# Side-chain swaps in a minibinder against a LytR/CpsA/Psr C-terminal domain

The starting design is a helical minibinder of 69 residues that lays its second helix across the strands and loops of its target, a LytR/CpsA/Psr regulator C-terminal domain-containing protein from Micrococcus. All structures and binding effects here are computed predictions, not experimental findings.

Target sequence, possibly a single domain of the protein: MRGTHVTVYNATRSQGLAASYAQRLTSAGYTSVDAKNWSGYGIQSSTVLYNGSANKAAAEAVGKELGFPVMQTPNLQVNGVAVVVTG

Starting design: NNMENFSEEDKKIIEEAKKLIDKAQAEGKSDSLTIYMAYLLYLFENGMISGMTAKKLKEKFEELIKKEQ

The two are predicted to dock like this:
């Protein structure tokens, strides 16, 4: 049961990349997934970010599904889990 | 790394930087900005930004907020 909200941010110039990752998560059973563009701030590589113990299990599962490292990011102010994809 | 390695002056500046993330959120700044600021703070607190000081991080946060006007 994967109800934690996940937002996928497209940090690439490849149109539709975040949406394709979001579809992959939806197919894996995540029920609340969104895709957005990223404003060009320089994150080095694709990363899953979360804040708080309530989001840890979901963030780790997302990281495993997508093959991305997971960062517990104090002061992160998003609903649920954020994924920033750089390729 | 952890806050135990920071001076009391630096800890105060780090708390001020955290409040700037709250300010950006309250002002309706983009998700990209607030995520990036939290990411940078995490990297700084873990010693992953060479040459960065608490003062420079806070100044960078102030600059980032100003530029996204």
């Amino acid at each position: 049961m994967r109800g934690t909200h996940v937002t996928v941010y497209n940090a690439t110039r490849s149109q539709g990349l975040a949406a394709s990752y979001a579809q992959r998560l939806t197919s894996a059973g995540y029920t609340s997934v969104d895709a957005k563009n990223w404003s060009g701030y320089g994150i080095q590589s694709s990363t899953v970010l979360y804040n708080g113990s309530a989001n840890k299990a979901a963030a780790e599962a997302v990281g495993k599904e997508l093959g991305f490292p997971v960062m517990q990011t104090p002061n992160l102010q998003v609903n649920g889990v954020a994924v920033v994809v750089t390729g | 790394n952890n806050m135990e390695n920071f001076s009391e002056e630096d800890k105060k500046i780090i708390e001020e930087a955290k409040k700037l993330i709250d300010k950006a959120q309250a002002e309706g700044k983009s998700d990209s900005l607030t995520i990036y600021m939290a990411y940078l703070l995490y990297l700084f607190e873990n010693g992953m930004i060479s040459g960065m000081t608490a003062k420079k991080l806070k100044e960078k946060f102030e600059e980032l907020i100003k530029k996204e006007q």

On helix 2, binder Asp31 meets target Tyr9 and Lys36, while binder Ser32, Leu33 and Tyr36 gather around target Tyr41. Binder Ile35, Ala38, Tyr39 and Tyr42 cover a largely nonpolar surface that includes target Trp38, Ile43, Met71 and Leu76. Helix 1 reaches target Asn75 and Gln77.

Every swap is in the binder, and each design is compared with the parent sequence, meaning the best design so far.

## Lys18→Thr and Asp22→Gln

Suppose Lys18→Thr and Asp22→Gln are introduced. What happens to binding?

Result: It is predicted to weaken greatly. In the parent's helix 1, Lys18 rests against target Asn75 and Asp22 hydrogen-bonds to target Gln77. The design has no reliable placement on the target, and neither swap can be blamed alone.

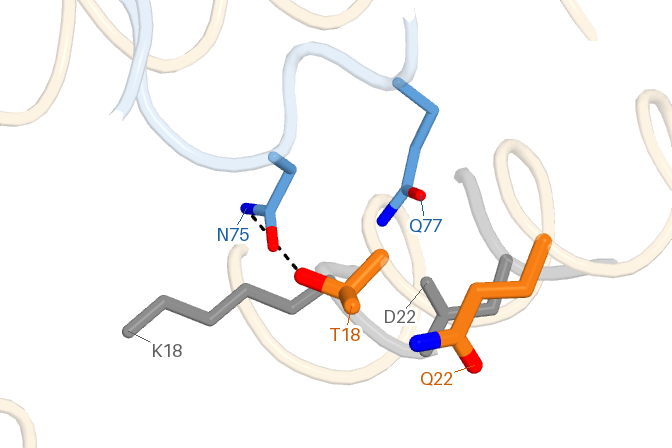
Lys18→Thr and Asp22→Gln near target Asn75 and Gln77, with old side chains gray, new ones orange and target residues blue. Here and below, any dashes link polar atoms that lie close in one sampled model; the description keeps to bonds found in a majority of the models.

## Lys18→Arg and Leu41→His

What do Lys18→Arg and Leu41→His do to binding?

Result: They severely impair predicted binding. Binder Lys18 touches target Asn75, which Leu41 on helix 2 only grazes. Arginine keeps the charge and histidine makes a nonpolar site more polar, but the modelled complex is too uncertain to show which matters.

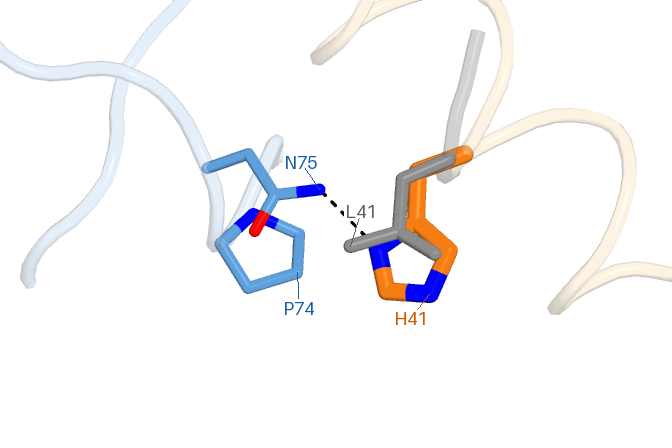
Leu41→His beside target Pro74 and Asn75.

## Ile21→Thr and Ala38→Leu

What is the binding consequence of Ile21→Thr with Ala38→Leu?

Result: Much reduced binding is predicted, with no dependable pose. In the parent, Ile21 brushes target Asn75 and Gln77, and Ala38 sits against target Leu76. Leucine may be too bulky there, though the threonine could also contribute.

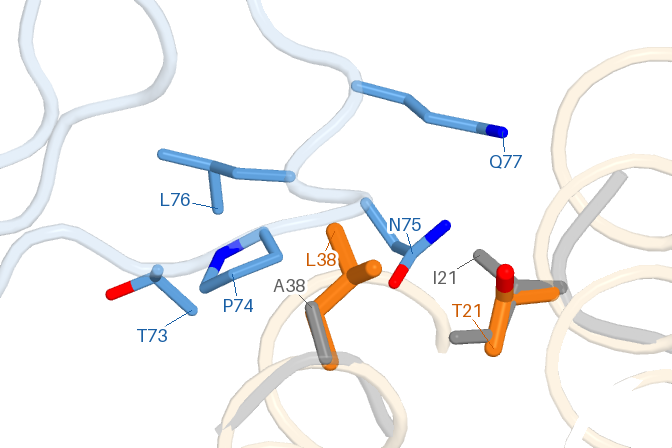
Ala38→Leu and Ile21→Thr laid onto the parent's pose, beside target Thr73 to Gln77.

## Ser32→Asp

Is Ser32→Asp a help, a hindrance or neither?

Result: A large hindrance, by prediction. Binder Ser32 nestles among target Trp38, Ser39 and Tyr41, hydrogen-bonding to the side chain and backbone of Ser39. The design finds no convincing fit, perhaps because a larger, charged group is costly in this snug site.

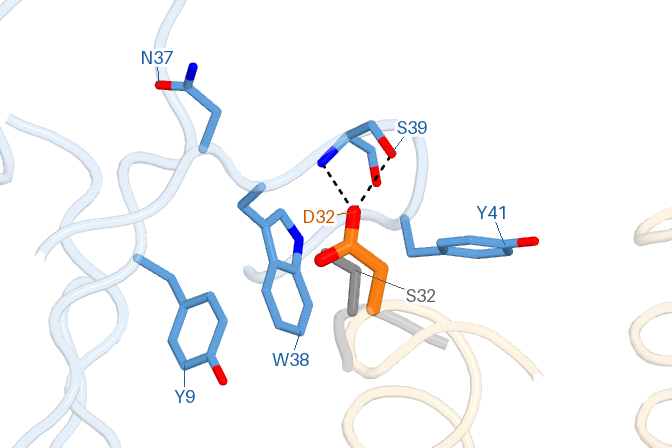
Ser32→Asp among target Trp38, Ser39 and Tyr41.

## Tyr39→Phe and Leu43→Val

Suppose the binder takes Tyr39→Phe and Leu43→Val. How does binding respond?

Result: Predicted binding probably weakens. Binder Tyr39 lies against target Ile43, Leu49 and Met71, and phenylalanine, lacking the hydroxyl, loses Leu49. Binder position 43 only grazes target Met71 with either residue. The lost packing is a plausible cause, but is not isolated.

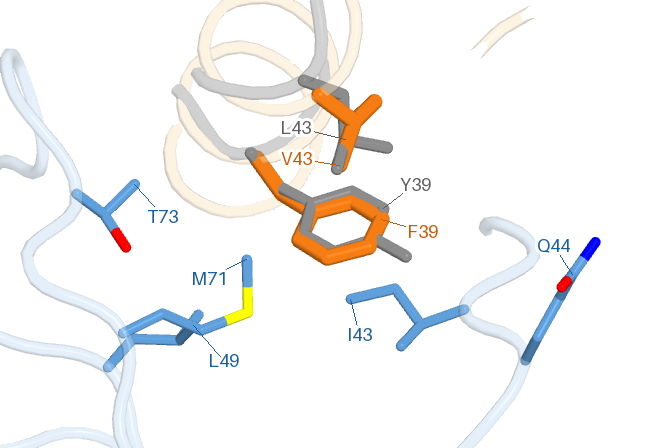
Tyr39→Phe and Leu43→Val near target Ile43, Leu49 and Met71.

## Asp31→Glu and Glu45→Phe

How do Asp31→Glu and Glu45→Phe affect binding?

Result: They enhance predicted binding, and both enter the parent sequence. Binder Glu31 keeps the hydrogen bond to target Tyr9 and the salt bridge to target Lys36. Binder Glu45 has no steady partner, whereas Phe45 lies against target Pro74, which binder Tyr42 now reaches too. Aromatic rings pack well on proline, which may explain the gain, although the swaps come together.

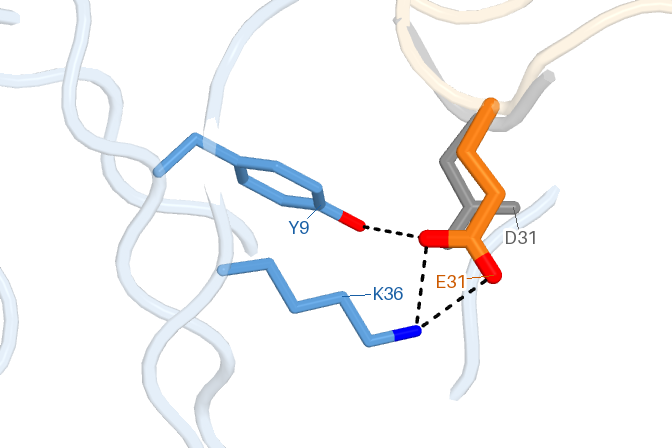
Asp31→Glu beside target Tyr9 and Lys36.

## Ile21→His and Ser32→Leu

In short, what follows from Ile21→His with Ser32→Leu?

Result: Sharply reduced binding is computed. In the parent, Ile21 contacts target Asn75 and Gln77, and Ser32 bonds to target Ser39. Leucine adds bulk and has no hydroxyl, a likely problem, but there is no trustworthy pose and the histidine may share the blame.

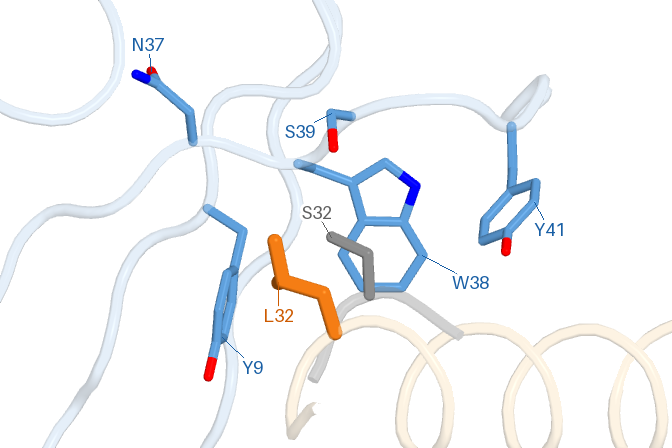
Ser32→Leu among target Trp38, Ser39 and Tyr41.

## Ser32→Asp and Phe45→Glu

What is the verdict on Ser32→Asp with Phe45→Glu?

Result: A hindrance to predicted binding. Here binder Asp32 keeps the serine's contacts, including hydrogen bonds to target Ser39. Binder Glu45 barely reaches target Pro74, and binder Tyr42 loses it. Thinner packing on the proline may contribute, though other contacts shift too.

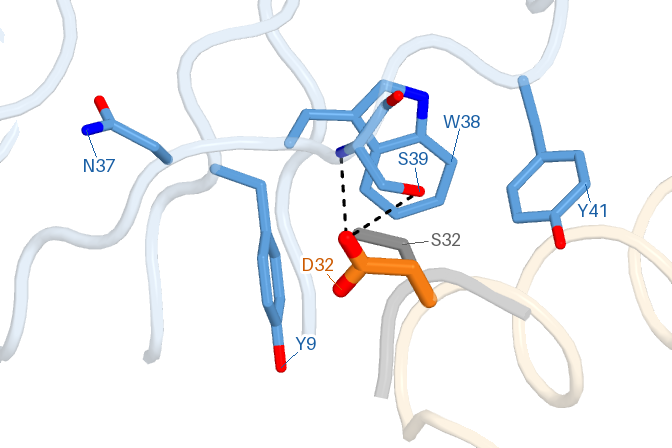
Ser32→Asp beside target Trp38, Ser39 and Tyr41.

## Leu33→Phe

Suppose Leu33→Phe is introduced. What becomes of binding?

Result: It is expected to weaken greatly. Both side chains touch target Tyr41, but binder Ser32 now loses that tyrosine. At target Gln77, binder Ile21 loses contact while binder Gln25 gains a hydrogen bond. The ring may disturb its neighbours, though these shifts hardly explain so large a drop.

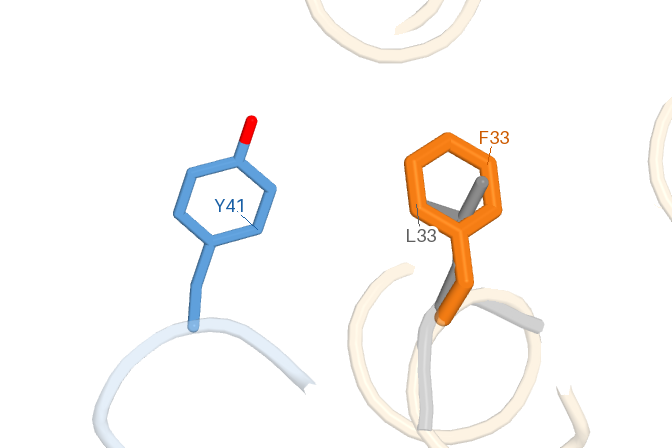
Leu33→Phe beside target Tyr41.

## Asp22→Glu and Glu31→Arg

What effect do Asp22→Glu and Glu31→Arg have?

Result: They badly impair modelled binding and leave the pose unresolved. In the parent, Asp22 bonds to target Gln77, and Glu31 to target Tyr9 and Lys36. Arginine would put a positive charge by that lysine, so repulsion is plausible, though the longer Glu22 may also matter.

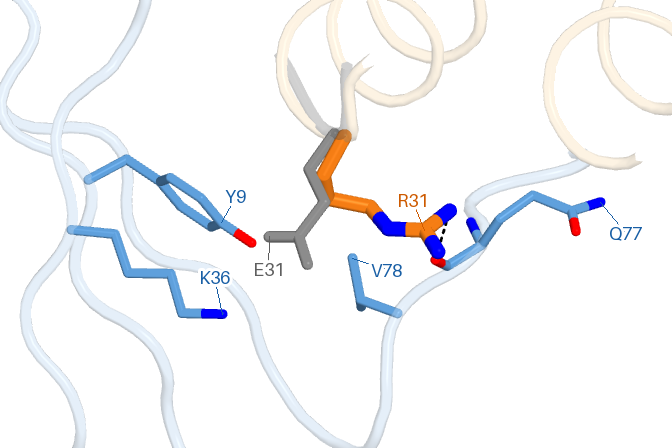
Glu31→Arg near target Tyr9 and Lys36.

## Ala38→Met and Tyr42→Gln

How is the effect of Ala38→Met with Tyr42→Gln best summarised?

Result: Greatly reduced binding is predicted, without a reliable complex. Binder Ala38 faces target Leu76, and binder Tyr42 spans target Met71 to Pro74. Methionine may crowd the first site, while glutamine gives up a broad aromatic surface at the second.

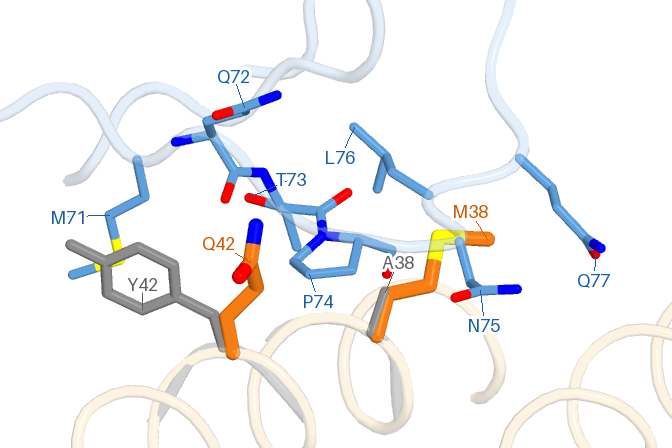
Tyr42→Gln and Ala38→Met laid onto the parent's pose, along target Met71 to Gln77.

## Ser32→Asp on the parent carrying Glu31 and Phe45

Does Ser32→Asp alone help this parent, hinder it or do neither?

Result: It strongly hinders predicted binding. The serine's fit against target Ser39 gives way to no clear pose. Aspartate can make the same contacts, as it does alongside binder Glu45, yet every design carrying it falls behind. The contacts do not explain why that pairing suffers less.

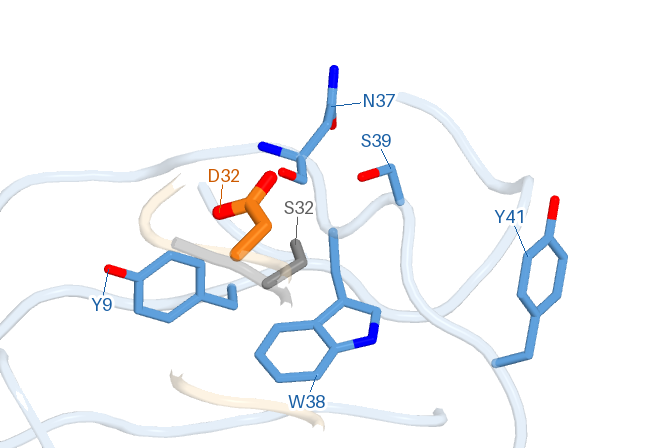
Ser32→Asp near target Trp38, Ser39 and Tyr41.

## Leu33→Ala

Suppose the binder carries Leu33→Ala. What happens to binding?

Result: It is predicted to weaken. Alanine still touches target Tyr41. Binder Tyr36 gains target Trp38 and Ile43, but binder Ile21 loses target Gln77 and binder Tyr42 loses target Pro74. Since phenylalanine also fares poorly, leucine's intermediate size seems to suit this position.

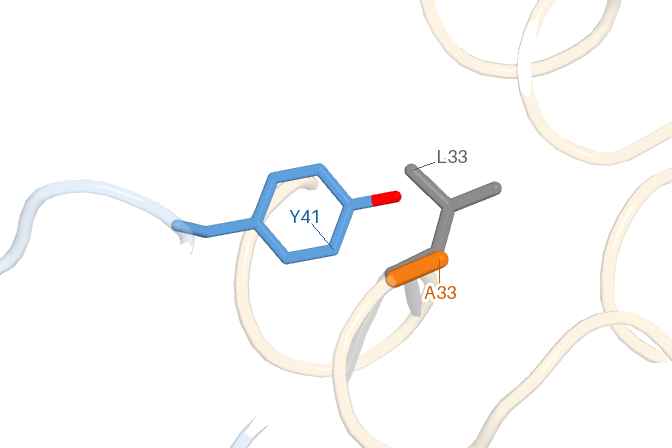
Leu33→Ala beside target Tyr41.

## Ala38→Ser

What does Ala38→Ser do to binding?

Result: It enhances computed binding and joins the parent sequence. Serine keeps alanine's contact with target Leu76, adds Thr73, and hydrogen-bonds to the target backbone at Pro74, Asn75 and Leu76. A small hydroxyl group apparently satisfies this loop without crowding it, outweighing some packing lost by binder Leu41 and Tyr42.

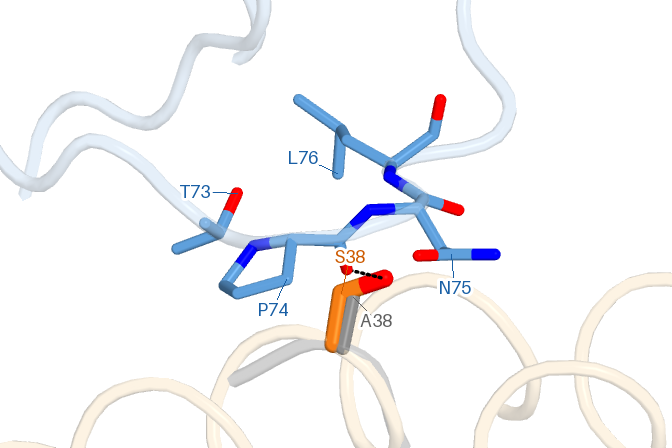
Ala38→Ser beside target Thr73, Pro74, Asn75 and Leu76.

## Tyr39→Ala and Leu41→Phe

What is the consequence of Tyr39→Ala with Leu41→Phe?

Result: Far weaker binding is predicted, and the placement is uncertain. The parent's Tyr39 covers target Ile43, Leu49 and Met71 and bonds to the backbone of target Gln44, while its Leu41 touches target Pro74. Alanine probably leaves the tyrosine's patch bare, though the bulkier Phe41 could hurt too.

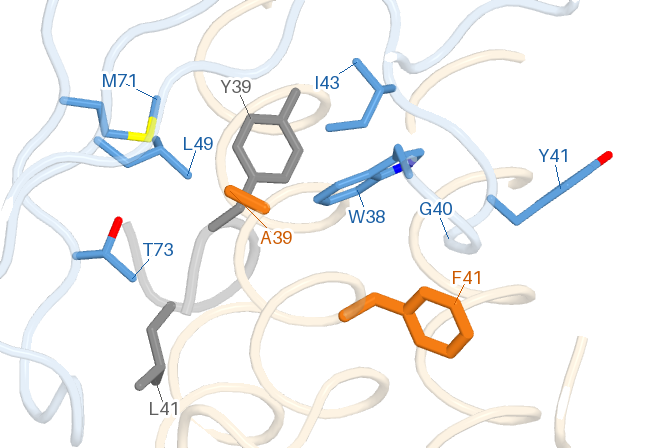
Tyr39→Ala and Leu41→Phe with target Ile43, Leu49, Met71 and Thr73.

## Ser38→Pro and Leu41→Lys

Are Ser38→Pro and Leu41→Lys a help, a hindrance or neither?

Result: A major hindrance in the prediction, which yields no credible pose. Proline cannot donate binder Ser38's hydrogen bonds to the target loop and tends to break helices. Lysine brings charge where leucine meets target Pro74. Either could be responsible.

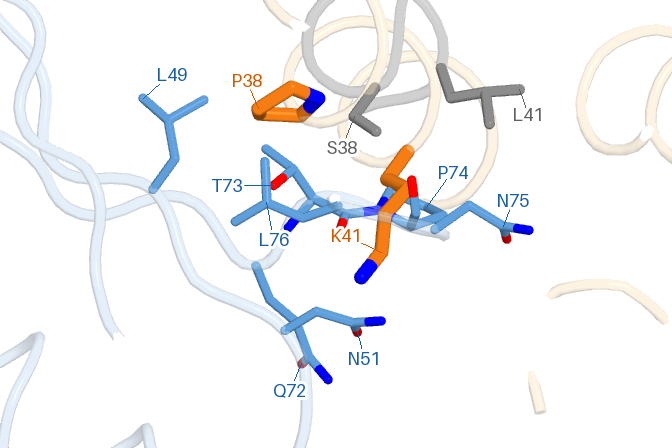
Ser38→Pro and Leu41→Lys laid onto the parent's pose, near target Gln72 to Leu76.

## Ile21→Ala and Gln25→His

Suppose Ile21→Ala and Gln25→His are introduced. How does binding change?

Result: It is predicted to improve, and both swaps are kept. Binder Ile21 contacts target Asn75 and Gln77, whereas alanine only brushes Asn75. Binder His25 retains glutamine's packing on target Gln77 and adds a hydrogen bond to its backbone. The smaller neighbour may let histidine settle in, but neither swap is tested alone.

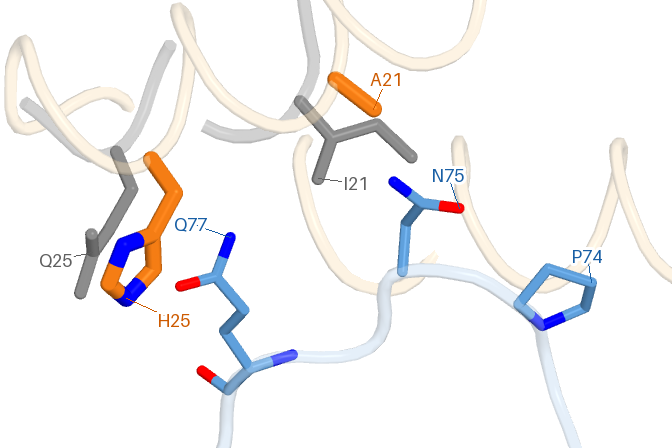
Ile21→Ala and Gln25→His near target Pro74, Asn75 and Gln77.

## What does this target want from a binder?

The best design overall carries Ile21→Ala, Gln25→His, Asp31→Glu, Ala38→Ser and Glu45→Phe. It is predicted to bind far better than the start, with a confidently modelled interface.

Final design: NNMENFSEEDKKIIEEAKKLADKAHAEGKSESLTIYMSYLLYLFFNGMISGMTAKKLKEKFEELIKKEQ

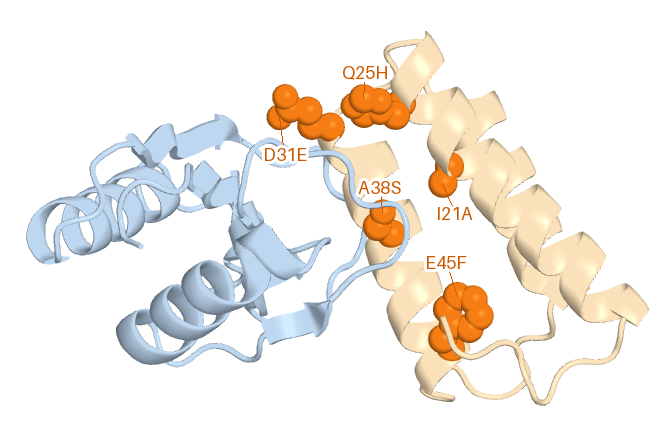
The final complex, with the target pale blue, the binder pale orange and side chains that differ from the start as orange spheres.

The predictions favor an interface carried by helix 2. Binder Leu33, Ile35, Tyr36 and Tyr39 supply nonpolar and aromatic surface for target Trp38, Tyr41, Ile43 and Leu49, although positions 35 and 36 are never varied. Binder Leu41, Tyr42 and Phe45 extend that cover around target Met71 and Pro74.

The favored polar groups are an acid at binder position 31 for target Tyr9 and Lys36, a serine at 32 for target Ser39, and a serine at 38 for the target backbone from Pro74 to Leu76. Ser38 is the only gain traced to a single swap. On helix 1, the predictions favor keeping Lys18 and Asp22 and pairing Ala21 with His25, facing target Asn75 and Gln77.

They disfavor aspartate at binder position 32 and either phenylalanine or alanine at 33. With less certainty, because the evidence comes from paired swaps, they also argue against bulk at 32 or 38, proline at 38, positive charge at 31, replacing Leu41, and giving up the tyrosines at 39 and 42.